The target was a phage transcription repressor from Lactococcus.

Target sequence: MDTQEHRAIIAANIKKYLQMSGIKQKDFASKIGIVPSTLSDYLNMRITPSQGVIQKMADILGVEKSDIDTTYKNKLSLNLDRLIDEALFYKKEIIEEKDREFFKKTLDAYFHSKNKN

Starting minibinder: SAREERRRRMRIGAEIYTVVTERYPDPELAAGLADFLRSLDAEQLARIARFAFASPDEFVREFRAQ

Backbone model:
Amino acid sequence: MDTQEHRAIIAANIKKYLQMSGIKQKDFASKIGIVPSTLSDYLNMRITPSQGVIQKMADILGVEKSDIDTTYKNKLSLNLDRLIDEALFYKKEIIEEKDREFFKKTLDAYFHSKNKN
Amino acid sequence: SAREERRRRMRIGAEIYTVVTERYPDPELAAGLADFLRSLDAEQLARIARFAFASPDEFVREFRAQ
Repeated sequence: MDTQEHRAIIAANIKKYLQMSGIKQKDFASKIGIVPSTLSDYLNMRITPSQGVIQKMADILGVEKSDIDTTYKNKLSLNLDRLIDEALFYKKEIIEEKDREFFKKTLDAYFHSKNKN
Repeated sequence: SAREERRRRMRIGAEIYTVVTERYPDPELAAGLADFLRSLDAEQLARIARFAFASPDEFVREFRAQ
């Protein structure tokens, strides 16, 4: 895997977990102990974060460093993570009407709560 | 454990986000989706993920209809 592919994997994972955390990019840089321009360089694939920086990111985001940089996953860890993901995502390949209704009710509740404030 | 539950929530939420935003590269949708997914616990996310993976087009249509 070349350097740019490796940087792309790391950057993509940082972006998606940062979005899910709701932490602002500037605040994320502060929590890591880096300046915002350094974080921008990671996200734009100009540099590769060190192992220590990746560990800090993982701790802040509530994930493991292997979730950010998949080159740290070993074969056993990948199999276990894959089995967990399959149990969560694929154990019901057929959409049941109650799952559709659950989604619609969850969505409706969220947008009604959002409008209240 | 609480750490494992947080990791599960983050991983499931990120997978839903990825499936939708790669198929529908719309910044407004991406931002609204992230806000919605952050409001949910791991069990809610797991149930919704089934829908997002099986029927991503229907998922987005329902989300946009709000």

All structures and binding effects were predicted by computation rather than measured.

## Mutant 1: R38L

For the R38L mutant, predicted binding strength shrank. Arg38, in the binder's second helix, had lain against target Met20, Ser21 and Gly22. Leucine kept only Met20, suggesting that arginine's reach mattered.

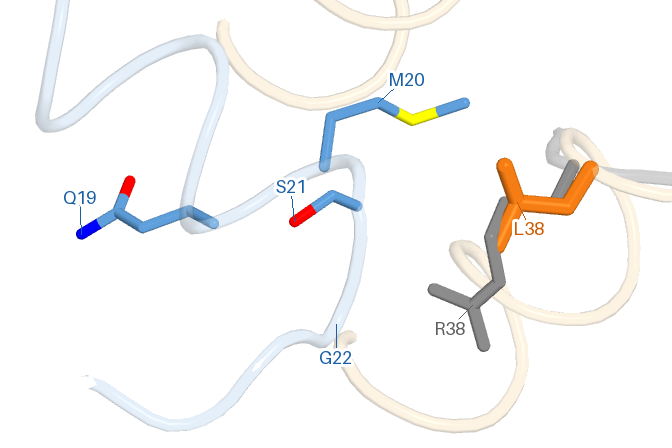
R38L beside target Met20, Ser21 and Gly22, with the old side chain gray, the new one orange and target residues blue. Here and below, any dashes link polar atoms that lie close in one sampled model; the description keeps to bonds found in a majority of the models.

## Mutant 2: R38T

With R38T, modelled binding suffered badly, and no reliable bound arrangement emerged. Threonine, short and branched near the backbone, probably could not cover the target surface that arginine had spanned.

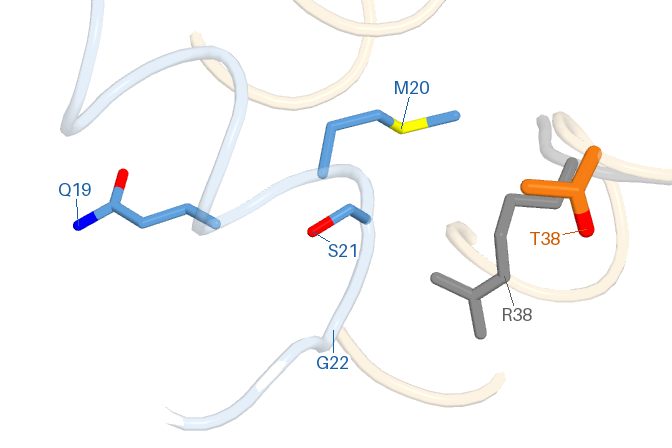
R38T with target Gln19 through Gly22.

## Mutant 3: A14W

The predicted consequence of A14W was greatly weakened binding. Ala14, in the first helix, had nestled against target Lys16 and Tyr17. The mutant could not be placed with confidence, plausibly because tryptophan's rings did not fit there.

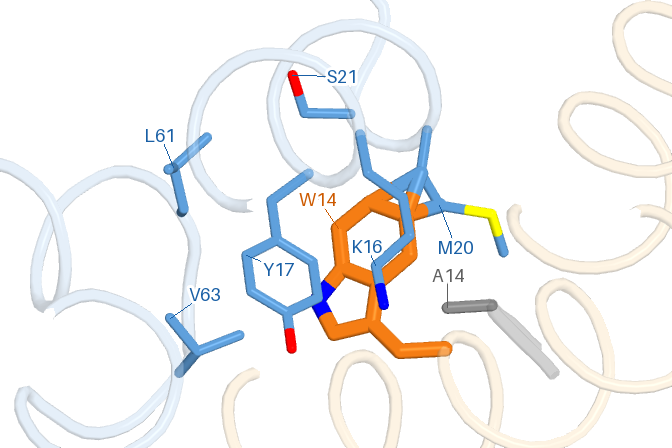
A14W with target Lys16, Tyr17 and Met20.

## Mutant 4: R38A

R38A sharply weakened the computed interaction, leaving the complex uncertain. Arginine outranked leucine, which outranked both threonine and alanine, so this position appeared to need length to reach target Met20 and its neighbors.

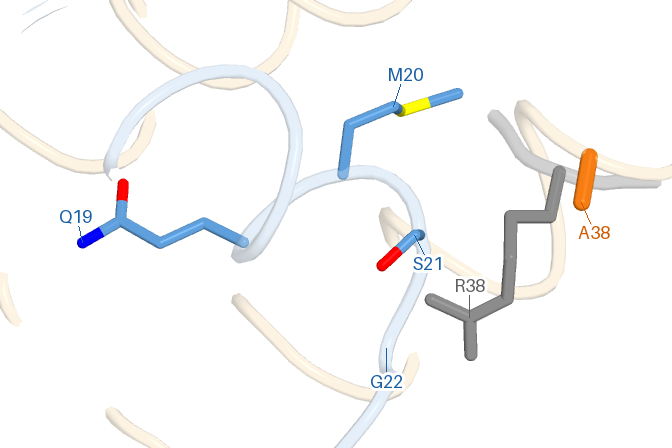
R38A with target Gln19 through Gly22.

## Mutant 5: F59D

For F59D, predicted binding strength fell steeply, with no dependable binding mode. Phe59, in the fourth helix, had rested on target Phe103. Aspartate likely failed by putting a charge, costly to strip of water, where aromatic rings had met.

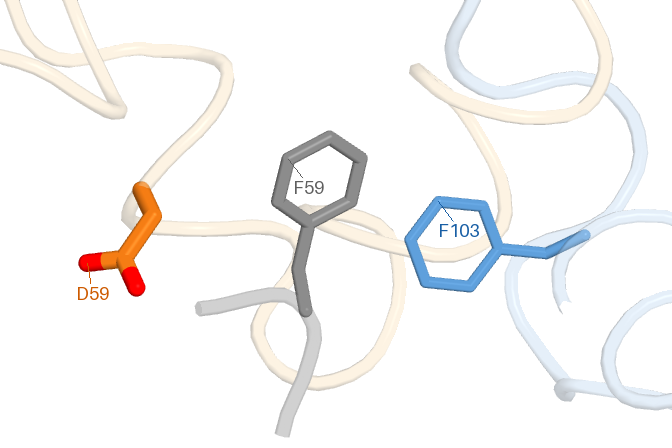
F59D laid onto the earlier design's pose, with target Phe103.

## Mutant 6: E62N

With E62N, modelled binding was essentially unaffected, and the incumbent stayed. Asparagine in the fourth helix kept glutamate's contact with target Phe103 and Lys104 but gave up the salt bridge to that lysine, which therefore seemed dispensable.

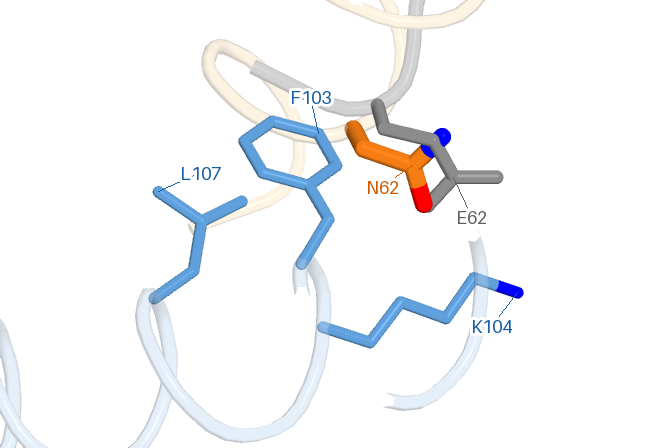
E62N with target Phe103, Lys104 and Leu107.

## Mutant 7: L37K

L37K brought a large loss of predicted binding and no trustworthy complex. Leu37, in the second helix, had made a hydrophobic contact with target Met20. Lysine's charged tip was presumably unwelcome in that nonpolar setting.

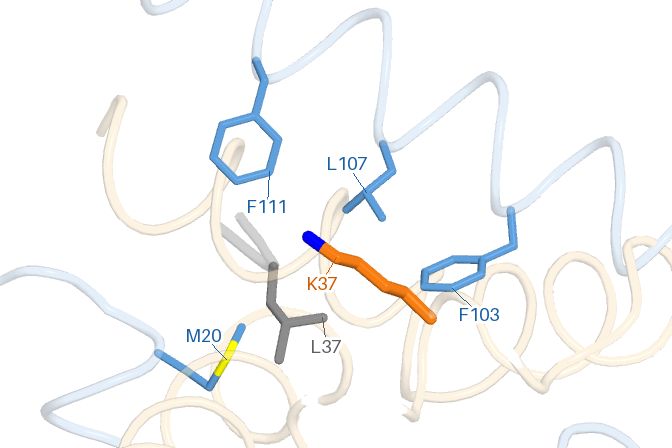
L37K laid onto the earlier design's pose, with target Met20, Phe103, Leu107 and Phe111.

## Mutant 8: A14E

A14E severely weakened the computed interaction, and the binder's placement became doubtful. Glutamate might have paired with target Lys16, yet it fared as poorly as tryptophan. Lack of room beside target Lys16 and Tyr17 would explain both results.

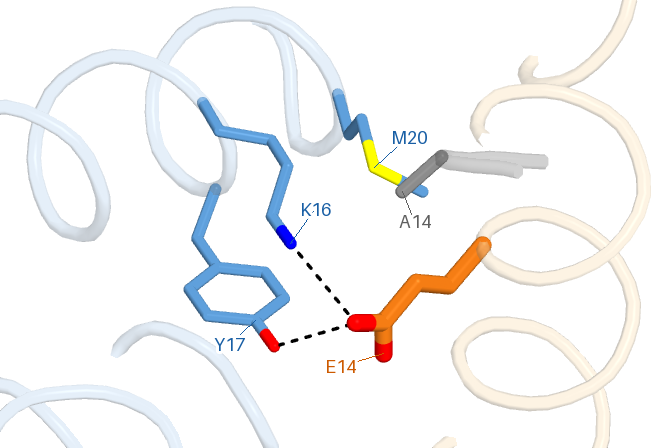
A14E with target Lys16, Tyr17 and Met20.

## Mutant 9: I12R

For I12R, predicted binding strength persisted, and the incumbent remained. Ile12, in the first helix, had touched target Phe89, while arginine found no lasting partner. That hydrophobic contact apparently contributed little.

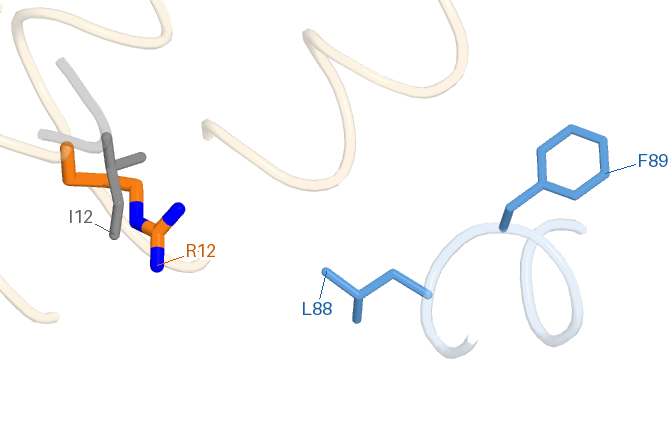
I12R with target Leu88 and Phe89.

## Mutant 10: R9T

With R9T, modelled binding was about the same, so the mutation was not kept. Neither side chain at this first-helix position engaged the target consistently.

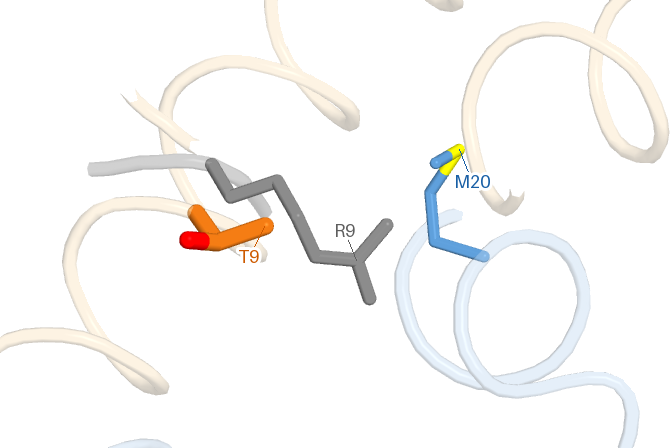
R9T with target Met20.

## Mutant 11: M10Y

The predicted consequence of M10Y was much weaker binding, without a credible bound structure. Met10, in the first helix, had fitted among target Tyr17, Met20, Ser21 and Val63. A rigid ring probably could not follow the contours that flexible methionine did.

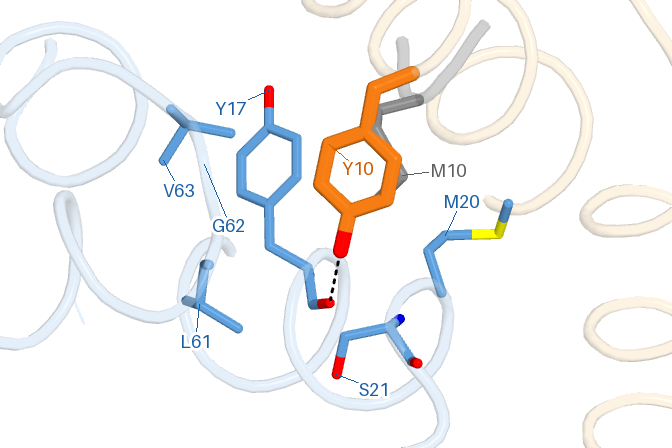
M10Y with target Tyr17, Met20, Ser21 and Val63.

## Mutant 12: S55A

S55A strengthened the computed interaction and became the incumbent. In the loop between the binder's last two helices, serine and alanine alike only grazed target Ile95. Elsewhere, binder Arg11 gained a hydrogen bond to target Tyr17 and lost an unfavorable approach to target Lys73. The improvement may have been indirect, since the local contacts did not explain it.

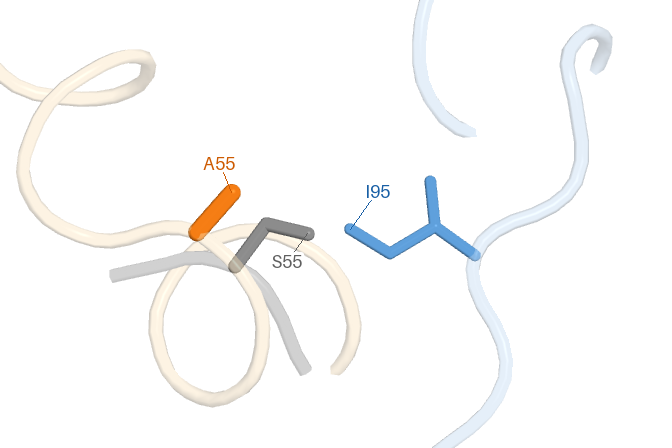
S55A with target Ile95.

## Mutant 13: E15V

For E15V, added to S55A, predicted binding strength declined. Glu15, in the first helix, had formed a salt bridge with target Lys16, whereas valine held no steady contact. Losing that pair was a likely cause, though binder Arg50 also came near the like-charged target Lys92.

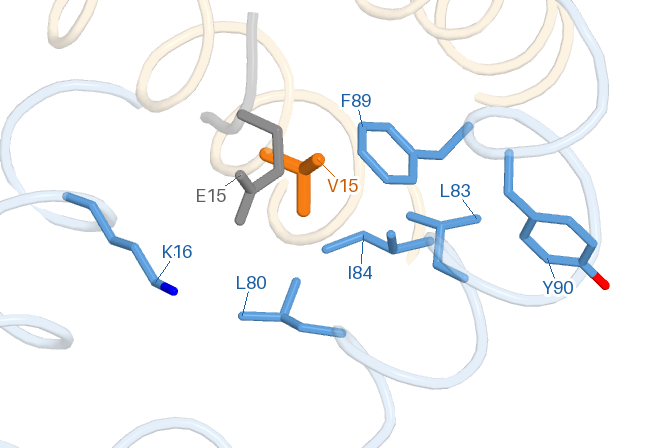
E15V with target Lys16, Ile84 and Phe89.

## Mutant 14: R50V

With R50V, modelled binding suffered. Arg50, in the third helix, had leaned on target Asp99 and formed a salt bridge with it. Valine touched target Lys91 instead, apparently a poor exchange. That bridge had also vanished harmlessly in E62N, however, so it may not have been the whole cause.

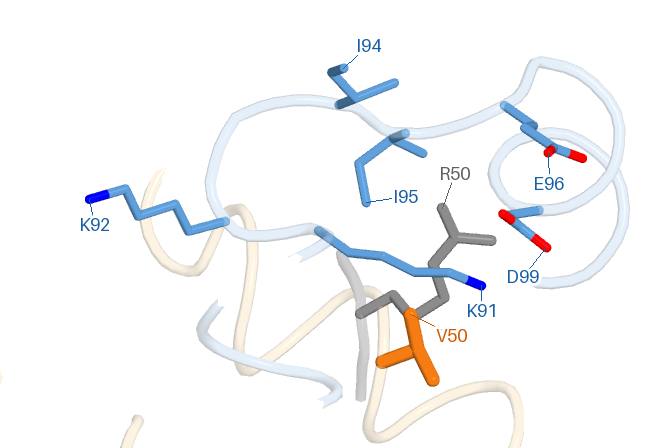
R50V with target Lys91 and Asp99.

## Mutant 15: A34K

A34K resulted in weaker predicted binding. Ala34, in the second helix, had just brushed target Gln19, and lysine added only glancing contact with target Met20 and Gly22. Binder Arg38 meanwhile lost its packing against Met20, so lysine may have disturbed a more useful neighbor.

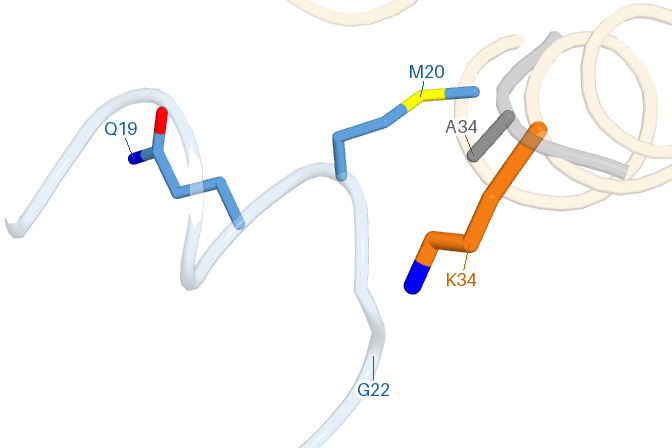
A34K with target Gln19, Met20 and Gly22.

## Mutant 16: Y17I

Y17I strengthened the computed interaction and joined S55A in the incumbent. The binder's Tyr17, in the first helix, had touched and hydrogen-bonded to target Gln19. Isoleucine gave up the bond but met both Gln19 and Met20, suggesting that nonpolar contact with the methionine was worth more. Binder Arg11 lost its hydrogen bond to the target's Tyr17, as in the previous three mutants, so that bond seemed inessential.

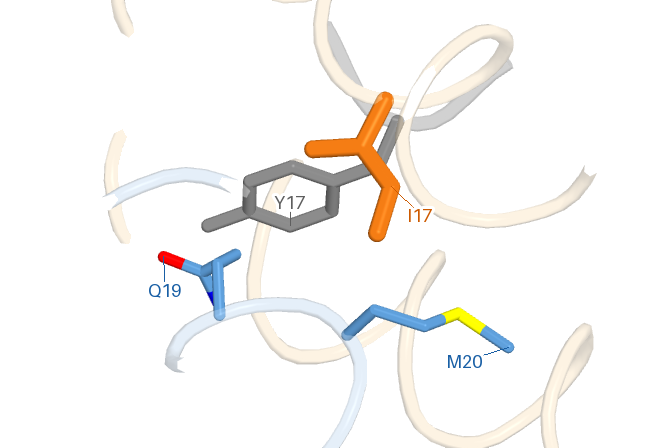
Y17I with target Gln19 and Met20.

## Mutant 17: M10L

For M10L, predicted binding strength dropped sharply. Leucine kept target Tyr17, Met20 and Ser21 but missed Val63. Binder Arg6 also lost its hydrogen bond to the backbone of target Ile60 and its contact with Gly62. Together with M10Y, this suggested that the site needed methionine's slender, unbranched shape as well as its hydrophobicity.

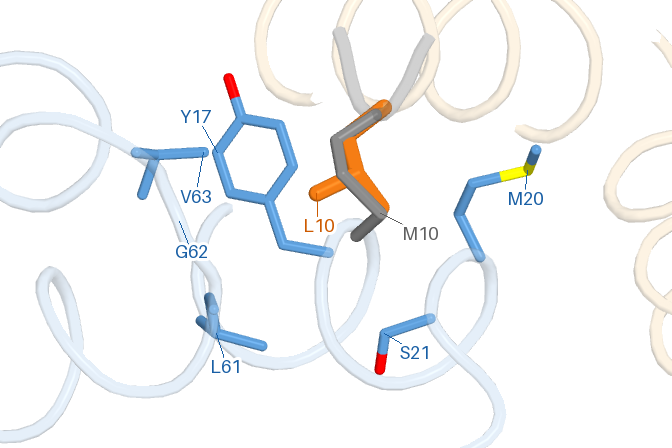
M10L with target Tyr17, Met20, Ser21 and Val63.

## Mutant 18: A30L

With A30L, modelled binding was largely unchanged, and the incumbent stood. Like alanine, leucine at this second-helix position only skimmed target Gln19, so its extra bulk found little use.

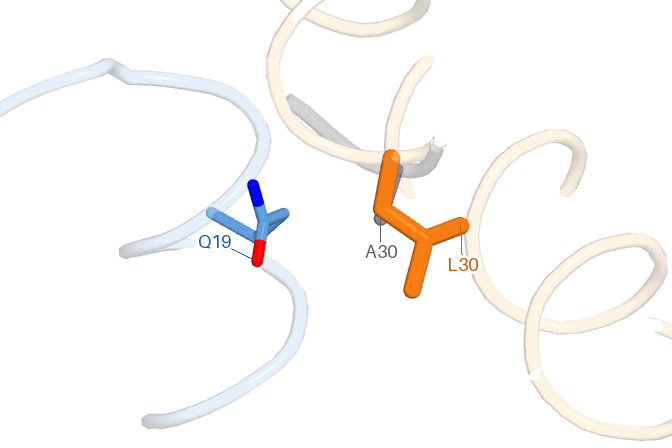
A30L with target Gln19.

## The final design

The best design carried S55A and Y17I. Its predicted binding was far better than that of the start, and its interface was modelled with confidence.

Final sequence: SAREERRRRMRIGAEIITVVTERYPDPELAAGLADFLRSLDAEQLARIARFAFAAPDEFVREFRAQ

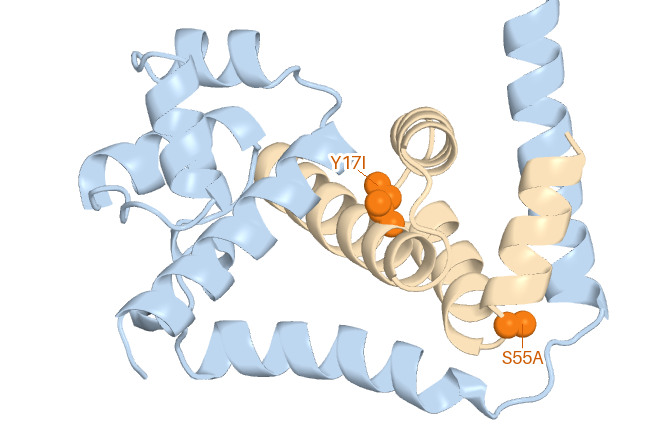
The whole final complex, with the target pale blue, the binder pale orange and side chains differing from the start as orange spheres.

## What the predictions favored

Around target Lys16 to Ser21, the predictions favored closely fitted binder side chains: flexible methionine at 10, small alanine at 14, nonpolar isoleucine at 17, leucine at 37 and long arginine at 38. All but Ala14 touched target Met20. Alanine was also preferred to lysine at 34 and to serine at 55.

A second, hydrophobic patch, including target Phe102, Phe103, Leu107 and Phe111, was covered by binder Phe36, Ile48, Phe51, Phe59 and Phe63. Of these only Phe59 was tested, and its ring was strongly favored over aspartate.

Among charged residues, the predictions favored binder Glu15 opposite target Lys16 and binder Arg50 opposite target Asp99. Binder positions 9, 12, 30 and 62 each tolerated the one substitution tried. The changes to avoid were enlarging position 14, shortening 38, putting a ring or branch at 10, and introducing charge at 37 or 59.